Client: What is the target?

Consultant: It is a prevent-host-death protein from a Planctomycetota bacterium, possibly just one domain of it.

Client: I have its sequence and an antibody Fv to start from. Where is the site?

Target: MIQIVLNDEQAKTVASSLKPVQVRDGKGNVLGYIAPLWTEEDIAEARRRLASDQPRYTTAQVLEYLRSLEKK

Starting Fv: VH: EVQLVESGGGLVQPGGSLRLSCAASGFTYKIAFIHWVRQAPGKGLEWVASIIHGVGVPYYADSVKGRFTISADTSKNTAYLQMNSLRAEDTAVYYCARLDIYSESLVALEYWGQGTLVTVSS VL: DIQMTQSPSSLSASVGDRVTITCRASQSISSDLAWYQQKPGKAPKLLIYSASSLQSGVPSRFSGSRSGTDFTLTISSLQPEDFATYYCQQSYDLLWTFGQGTKVEIK

This is the structural model for those sequences.
């Protein structure tokens, strides 16, 4: 797997986005897109499921569920 | 450098309304539990409401259901507490606190703001 | 709701004393209990999470333990900066609750 390590500011931009992050070079050419850690579609489904009365969830279960939706 | 800053406290008459804000900065992830915890003068801590920031699912203490509404603006990294039909017993310092999705503390409140005072008095 | 019964409500102690504060949960909460320290005019500070794990930057004289639904915060040798109010808090269910608090005062 080929990896690029982002600086702190770039990493915060990527990690905080719920939408794709466009990548450009210094000349403005689009190189690609970084997918969000959580997609809008997965968040919408999580909202519906967690707002449901059943089943009842613990705090730890909610966090584990949301972590499982992260795109790796 | 992570920070939570509350604002919007003040003096209000019974039956009045206030909106509190909790602005977050410096956090890596948007998804987190944001909590409002209040403390009446000389009293202990009382959990008021929570929202899953980024997701939008709220939870409320019975003492505030129907009067308070917690919400969030993901684009501004800010949570809000709309307080309606305020009563004298709502007088307190209101703290916001955050449990990040990948918190080392697992389910404990690592980050707290400085608090904002709400006084409900004739 | 899960009730957290904290005791004592206050205590007086001297620098160097061993101090023990307890919380009892009204039902099983696993180890989803935290301890906080609060000084006058300041926000609470997390000391212990998951019943017994020490938060980063917290002195090792603080420790936590669990026996069933009984939880204990211990300060092995009280220091001048430890005079404060201490709260337990369960985060097992989504309706979070705090204990009533224990004020630790200088004797």
């Amino acid at each position: 797997m080929i990896q690029i390590v982002l600086n702190d500011e770039q990493a915060k931009t990527v990690a905080s986005s719920l939408k794709p992050v466009q990548v450009r070079d210094g000349k403005g050419n689009v190189l690609g897109y970084i997918a969000p850690l959580w997609t809008e579609e997965d968040i919408a489904e999580a909202r519906r499921r967690l707002a449901s009365d059943q089943p009842r969830y613990t705090t730890a279960q909610v966090l584990e569920y949301l972590r499982s939706l992260e795109k790796k | 450098e992570v920070q939570l800053v509350e604002s919007g406290g003040g003096l209000v008459q019974p039956g009045g309304s206030l909106r509190l804000s909790c602005a977050a900065s410096g956090f890596t992830y948007k998804i987190a539990f944001i909590h409002w915890v209040r403390q009446a003068p000389g009293k202990g801590l009382e959990w008021v409401a929570s929202i899953i920031h980024g997701v939008g699912v709220p939870y409320y203490a019975d003492s505030v259901k129907g009067r308070f509404t917690i919400s969030a603006d993901t684009s501004k990294n800010t949570a809000y507490l709309q307080m309606n039909s305020l009563r004298a017993e709502d007088t307190a310092v209101y703290y916001c606190a955050r449990l990040d999705i990948y918190s080392e503390s697992l389910v404990a409140l690592e980050y707290w703001g400085q608090g904002t005072l709400v006084t409900v008095s004739s | 709701d899960i009730q957290m019964t904290q005791s004592p409500s206050s205590l007086s102690a001297s620098v160097g004393d061993r101090v023990t504060i307890t919380c009892r949960a009204s039902q099983s909460i696993s180890s989803d209990l935290a301890w906080y320290q609060q000084k006058p005019g300041k926000a609470p500070k997390l000391l212990i999470y998951s019943a017994s794990s020490l938060q980063s930057g917290v002195p090792s004289r603080f420790s936590g333990s669990r026996s069933g639904t009984d939880f204990t915060l211990t300060i092995s040798s009280l220091q001048p900066e430890d005079f404060a109010t201490y709260y337990c808090q369960q985060s097992y269910d989504l309706l979070w609750t705090f204990g009533q608090g224990t004020k630790v005062e200088i004797k």

Consultant: It spans helical stretches at Ala11 to Ser16, Ile43 to Ala51 and Thr59 to Arg67, plus loop residues including Leu18, Trp38, Tyr57 and Glu70. Antibody residues are marked HC or LC for heavy or light chain and numbered sequentially along each, and unmarked residues are the target's. All structures and binding effects here are computed, and would need experiments to confirm them.

Client: HC Ile101, in CDR-H3, rests against Trp38, Leu66 and Arg67, and its backbone hydrogen-bonds to Arg67. What's the likely effect of HC Ile101Val?

Consultant: Likely a loss in predicted binding. The variant has no reliable pose. Valine is only one carbon smaller, which suggests this spot needs isoleucine's full reach.

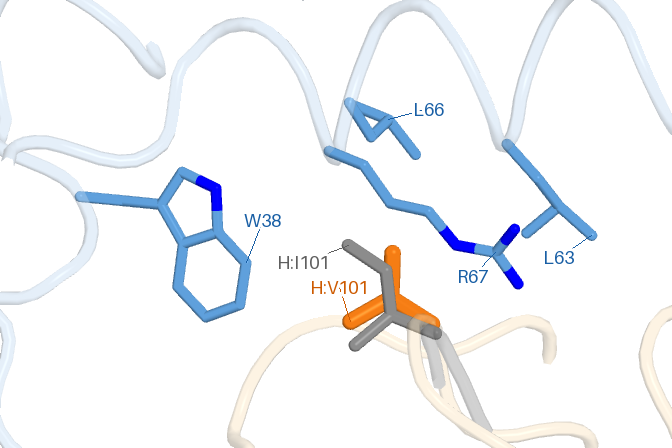
HC Ile101Val near Trp38, Leu66 and Arg67, with the old side chain gray, the new one orange and target residues blue. In every panel, a dashed line is a polar contact in that particular model; the text goes by what most predictions agree on, which may be fewer bonds.

Client: HC Val107 lies against Thr59 and Ala60. Is HC Val107Gln an upgrade over the parent sequence, our best so far?

Consultant: No, it's predicted to be a sideways move. Glutamine touches the same residues, while contact with Leu66 passes from HC Val55 to HC Ile52. The position seems to tolerate a polar side chain.

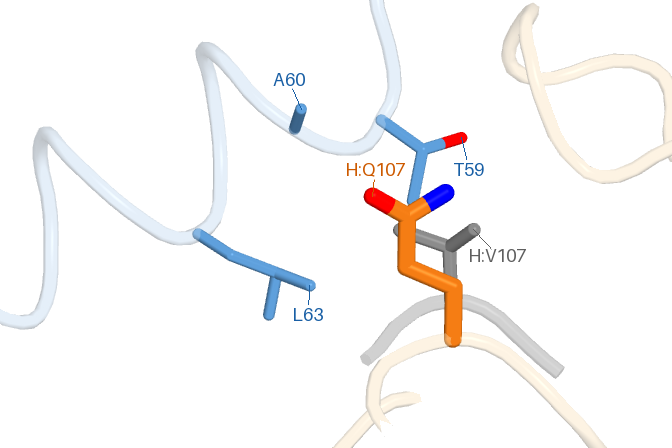
HC Val107Gln beside Thr59, Ala60 and Leu63.

Client: HC Val57 touches Arg47 and Leu50, HC Leu106 grazes Leu63 and Arg67, and LC Leu94 sits against Thr58, Thr59 and Val62. Does combining HC Val57Pro, HC Leu106Ile and LC Leu94Asp reduce binding?

Consultant: Yes, it sharply reduces predicted binding, and no dependable pose emerges. Proline could distort CDR-H2, and aspartate would put a charge against nonpolar Val62, but their effects can't be separated.

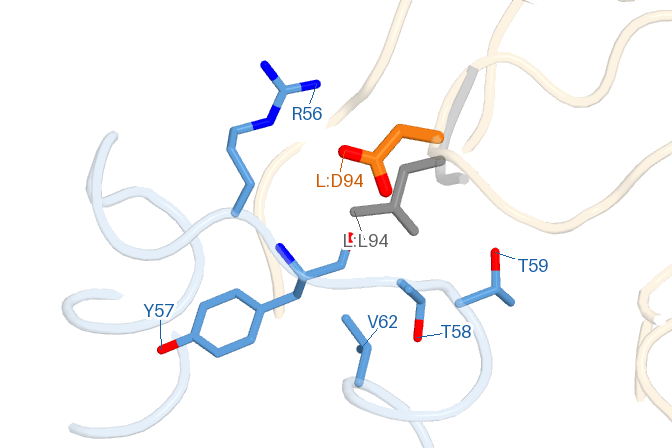
LC Leu94Asp overlaid on the parent's pose, near Thr58, Thr59 and Val62.

Client: HC Phe33, in CDR-H1, meets Val62 and Leu63. Would HC Phe33Ser help or hurt the interaction?

Consultant: It's expected to hurt badly. The placement of the antibody becomes uncertain. A small, polar serine probably can't cover these hydrophobic side chains as the ring does.

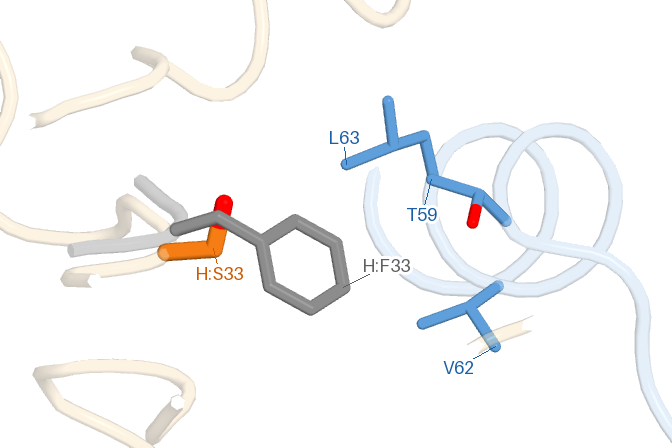
HC Phe33Ser near Thr59, Val62 and Leu63.

Client: LC Asp32, in CDR-L1, only brushes Ala60. What's the likely effect of LC Asp32Gly?

Consultant: Likely a loss in computed binding, with no trustworthy pose. So slight a contact doesn't explain that, though glycine might loosen the loop.

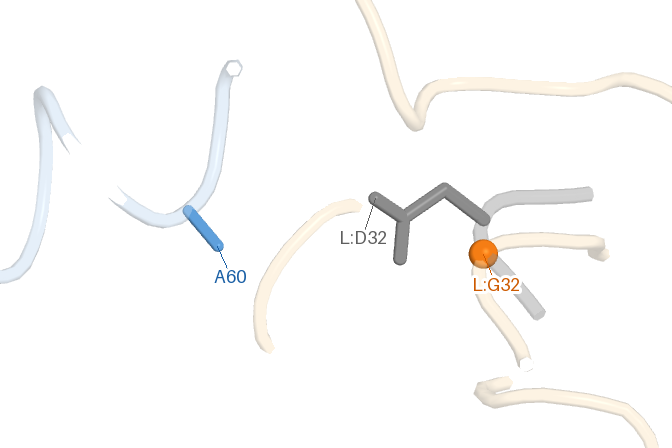
LC Asp32Gly beside Ala60.

Client: HC Thr28 makes glancing contact with Lys12, Ala15 and Ser16. Is HC Thr28Tyr an upgrade over the parent sequence?

Consultant: Yes, it's a predicted upgrade, and it becomes the parent sequence. Tyrosine lies against Ala11, Lys12 and Ala15, and forms a backbone-to-backbone hydrogen bond with Ser16. Small alanines and lysine's hydrocarbon stem plausibly offer a good surface for a flat ring. Elsewhere, HC Lys30 reaches Leu18, LC Leu94 reaches Tyr57, and HC Val55 trades Leu66 for Ala46.

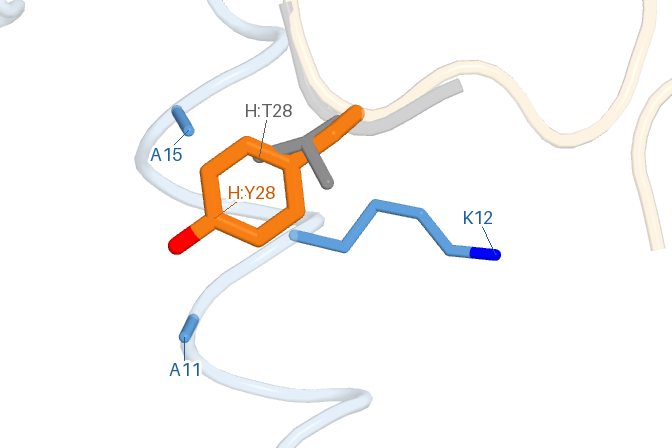
HC Thr28Tyr with Ala11, Lys12 and Ala15.

Client: HC Pro58 has no consistent contact, and HC Leu106 skims Leu63 and Arg67. HC Tyr102 leans on Trp38, Arg67 and Glu70, hydrogen-bonding to the last. Do HC Pro58Thr, HC Tyr102Gln and HC Leu106Trp together reduce binding?

Consultant: Yes, the modelled drop is large. Threonine stays clear of the target, and tryptophan meets Ala60, Leu63, Glu64 and Arg67. Glutamine keeps a bond to Glu70 but gives up the ring's packing. HC Ile31 gains contacts, while its CDR-H1 neighbors lose theirs with Ala15, Ser16 and Val62. Losing the ring or adding bulk could each be responsible.

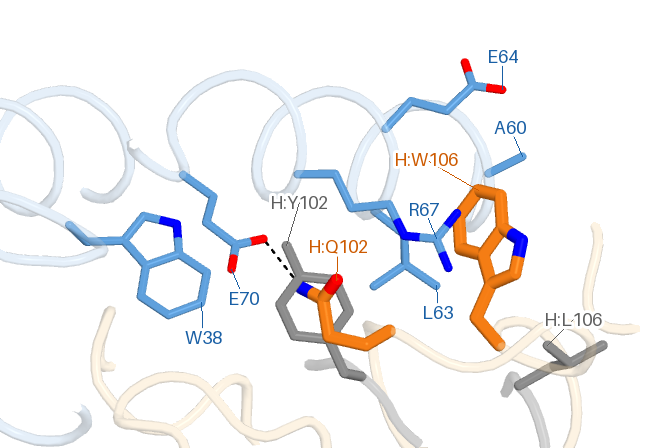
HC Tyr102Gln and HC Leu106Trp among Trp38, Leu63, Arg67 and Glu70.

Client: HC Val55, in CDR-H2, nestles against Ala46 and Arg47, with a hydrogen bond from its backbone to Arg47. Would HC Val55Asp help or hurt?

Consultant: It would hurt greatly, by prediction, leaving no credible pose. Aspartate might seem a natural partner for arginine, but this spot probably calls for a compact nonpolar group against the helix.

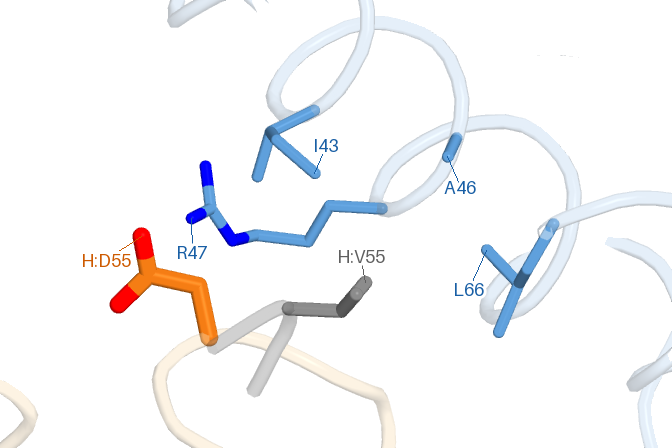
HC Val55Asp superimposed on the parent's pose, near Ile43, Ala46 and Arg47.

Client: HC Lys30 touches Ser16 and Leu18. What's the likely effect of HC Lys30Ser?

Consultant: Likely a gain in predicted binding, so this variant is the new parent sequence. Serine stays against Ser16 and hydrogen-bonds to its backbone, while HC Ile31 takes over the Leu18 contact. A short hydroxyl side chain may suit that backbone better than a long, flexible lysine.

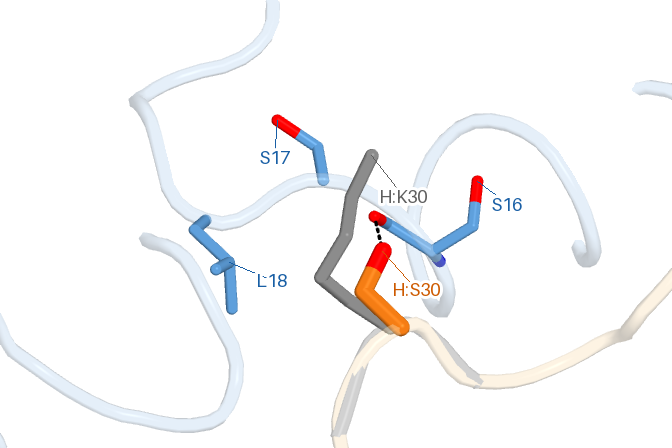
HC Lys30Ser beside Ser16, Ser17 and Leu18.

Client: LC Tyr92, in CDR-L3, rests on Thr58 and shares a backbone-to-backbone hydrogen bond with Thr59. Is LC Tyr92His an upgrade?

Consultant: No, it's a sideways move in the predictions, so tyrosine stays. Histidine preserves both interactions, presumably because either ring can cover Thr58 and the bond needs only the backbone.

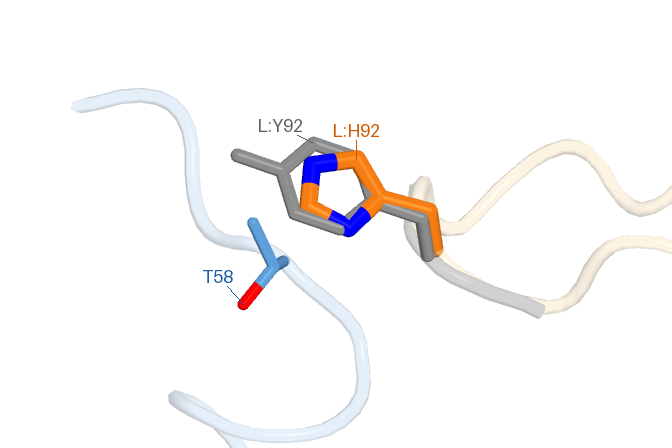
LC Tyr92His next to Thr58.

Client: Back to HC Val107, against Thr59 and Ala60. Does HC Val107Gly reduce binding?

Consultant: No, predicted binding holds, and the parent sequence is unchanged. Glycine hardly reaches Thr59, and HC Leu99 loses contact with Leu63. Since glutamine is tolerated too, this side chain probably contributes little.

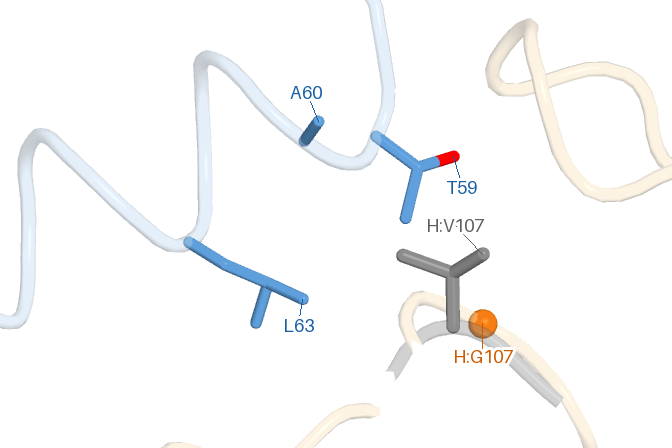
HC Val107Gly near Thr59, Ala60 and Leu63.

Client: LC Ser91 hydrogen-bonds to Thr59 through its backbone. Would LC Ser91Arg help or hurt?

Consultant: It's predicted to hurt severely. That bond survives, but HC Tyr28 loses its bond to Ser16, HC Ile31 leaves Leu18, and HC Leu99 leaves Leu63. A bulky, charged arginine may not fit here without shifting the wider interface.

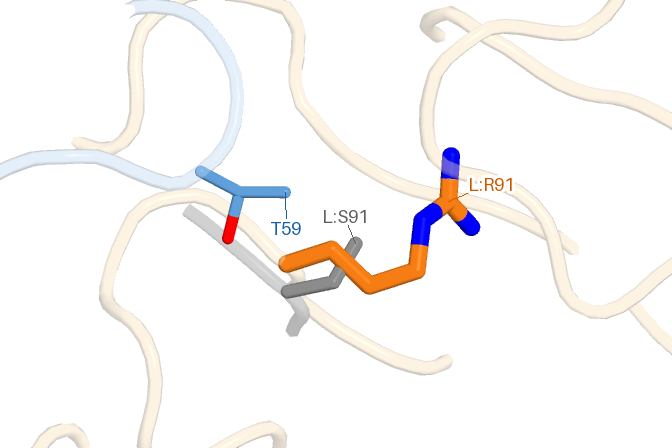
LC Ser91Arg beside Thr59.

Client: HC Leu109 and LC Ser30 make no lasting target contact, while the backbone of LC Asp93 bonds to Thr59. What's the likely effect of HC Leu109Phe, LC Ser30Asp and LC Asp93Ser together?

Consultant: Likely a gain in computed binding, and all three enter the parent sequence. The first two remain out of steady contact, LC Ser93 keeps the bond, and HC Ile52 now meets Leu66. The contacts don't really explain the gain, and no single mutation can be credited.

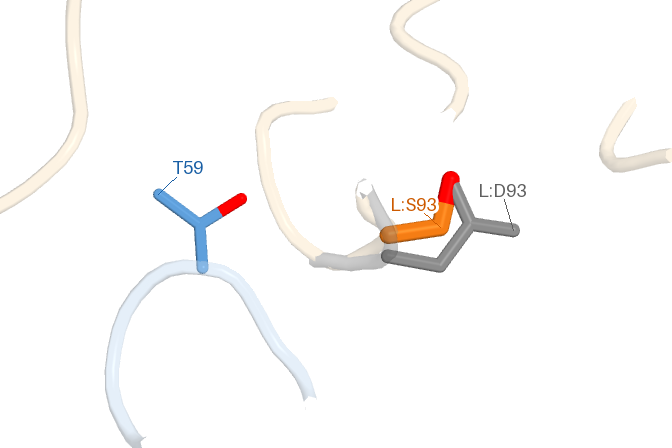
LC Asp93Ser beside Thr59.

Client: HC Phe33 now covers Thr59, Val62 and Leu63. HC Val55 holds Ala46 and Arg47, and HC Tyr102 touches Trp38 and Arg67 while bonding to Glu70. Is combining HC Phe33Asp, HC Val55Ile and HC Tyr102Trp an upgrade?

Consultant: No, it's a steep predicted downgrade, without a convincing pose. Given the earlier serine result, removing the HC Phe33 ring is a reasonable suspect, but the other mutations may contribute.

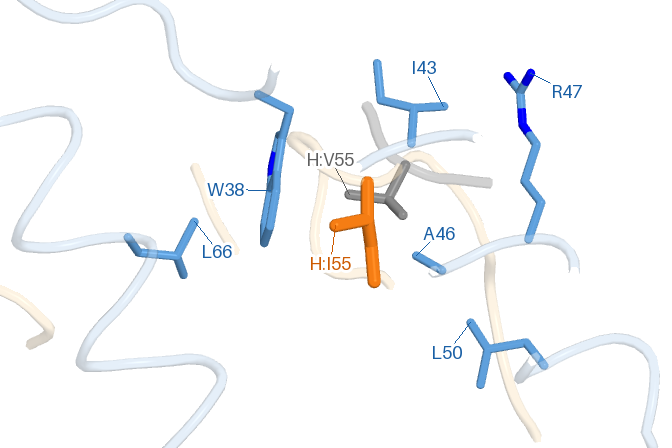
HC Val55Ile near Ile43, Ala46, Arg47 and Leu66.

Client: HC Val55 has those same partners, HC Asp100 just grazes Leu63, and LC Leu94 contacts Tyr57, Thr58, Thr59 and Val62. Do HC Val55Thr, HC Asp100Tyr and LC Leu94Val together reduce binding?

Consultant: Yes, expected binding falls a long way, and the pose is unresolved. Threonine adds polarity, tyrosine adds bulk, and valine shortens a well-connected side chain. Any of these could be the cause.

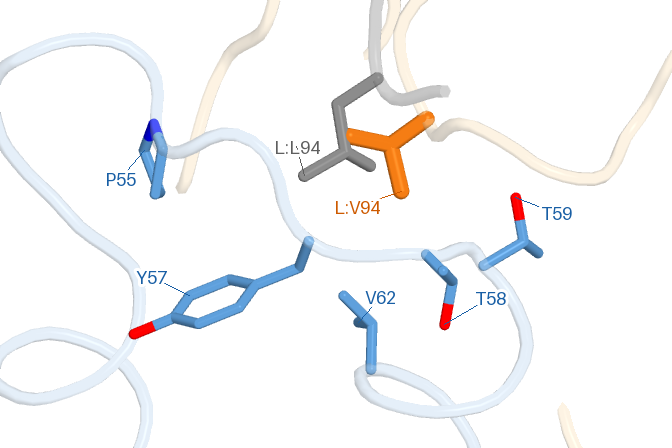
LC Leu94Val near Tyr57, Thr58, Thr59 and Val62.

Client: HC Ile101 still sits against Trp38, Leu66 and Arg67, with its backbone bond to Arg67. Would HC Ile101Tyr help or hurt?

Consultant: The prediction is that it hurts a great deal. Tyrosine keeps those contacts, reaches Leu63, and adds hydrogen bonds to Glu70 and the backbones of Leu66 and Arg67. However, HC Tyr29 loses Leu37 and Trp38, and HC Phe33 loses Val62. The ring may gain its contacts by displacing its neighbors. With valine also worse, isoleucine looks well sized.

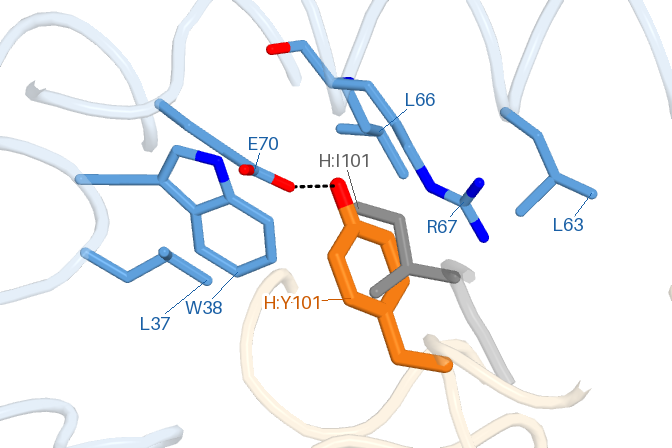
HC Ile101Tyr among Trp38, Leu66, Arg67 and Glu70.

Client: HC Gly54 lightly touches Leu18, Ile43 and Arg47, LC Ser93 has its backbone bond to Thr59, and LC Leu95 has no regular contact. What's the likely effect of HC Gly54Ala, LC Ser93Gln and LC Leu95Pro?

Consultant: Likely a large loss in modelled binding. Alanine meets Leu18, but HC Ile31 loses it, and HC Ser30 no longer packs against Ser16. Glutamine only skims Arg56 through Thr59, without the bond, and LC Leu94 leaves Tyr57. Proline stays off the target yet may reshape CDR-L3, though crowding by alanine is also possible.

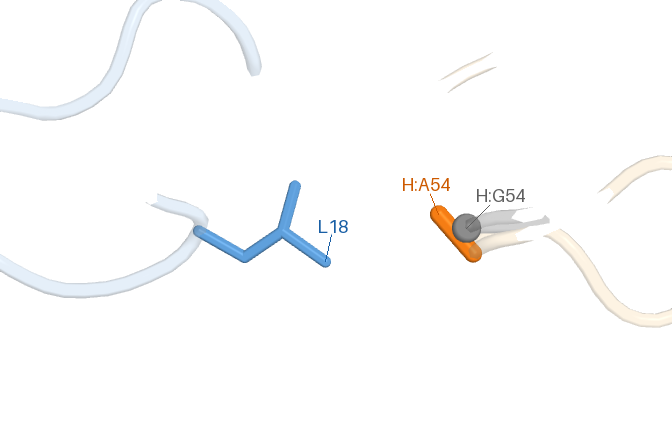
HC Gly54Ala beside Leu18.

Client: Which design is best overall?

Consultant: The one carrying HC Thr28Tyr, HC Lys30Ser, HC Leu109Phe, LC Ser30Asp and LC Asp93Ser. Its predicted binding is far better than the starting design's, and its interface is modelled with confidence.

Final Fv: VH: EVQLVESGGGLVQPGGSLRLSCAASGFYYSIAFIHWVRQAPGKGLEWVASIIHGVGVPYYADSVKGRFTISADTSKNTAYLQMNSLRAEDTAVYYCARLDIYSESLVAFEYWGQGTLVTVSS VL: DIQMTQSPSSLSASVGDRVTITCRASQSIDSDLAWYQQKPGKAPKLLIYSASSLQSGVPSRFSGSRSGTDFTLTISSLQPEDFATYYCQQSYSLLWTFGQGTKVEIK

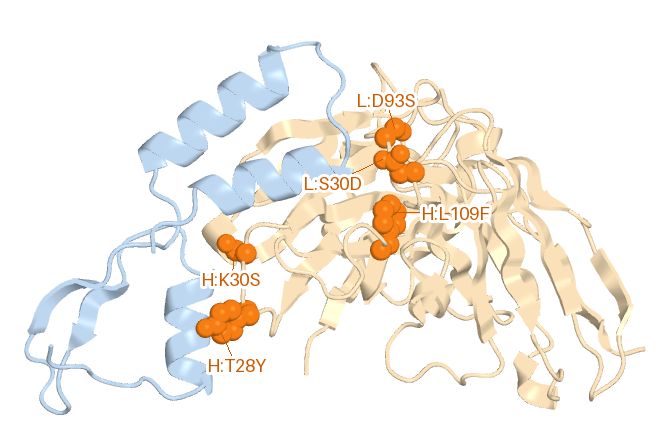
The final complex, with the target pale blue, the binder pale orange and side chains that differ from the start as orange spheres.

Client: So what does this target want from a binder?

Consultant: The predictions favor closely fitted nonpolar side chains: HC Phe33 over Val62 and Leu63, HC Ile101 against Trp38, Leu66 and Arg67, and HC Val55 against Ala46 and Arg47. Near Ala11 to Ser16, they favor an aromatic ring at HC 28 and a small hydrogen-bonding serine at HC 30.

Around Thr59, the modelled interface uses backbone bonds from LC 91 to 93, with a small residue preferred at LC 91. HC Tyr29 and LC Trp96 also make contacts but are never varied. HC Tyr102 and LC Leu94 look worth keeping, though they change only alongside other mutations. HC 107 is permissive, and LC 92 accepts histidine.

The predictions argue against charge at HC 55, arginine at LC 91, glycine at LC 32, removing the HC 33 ring, and resizing HC 101. They also warn against choosing a larger side chain simply because it touches more of the target, since its neighbors may lose their hold.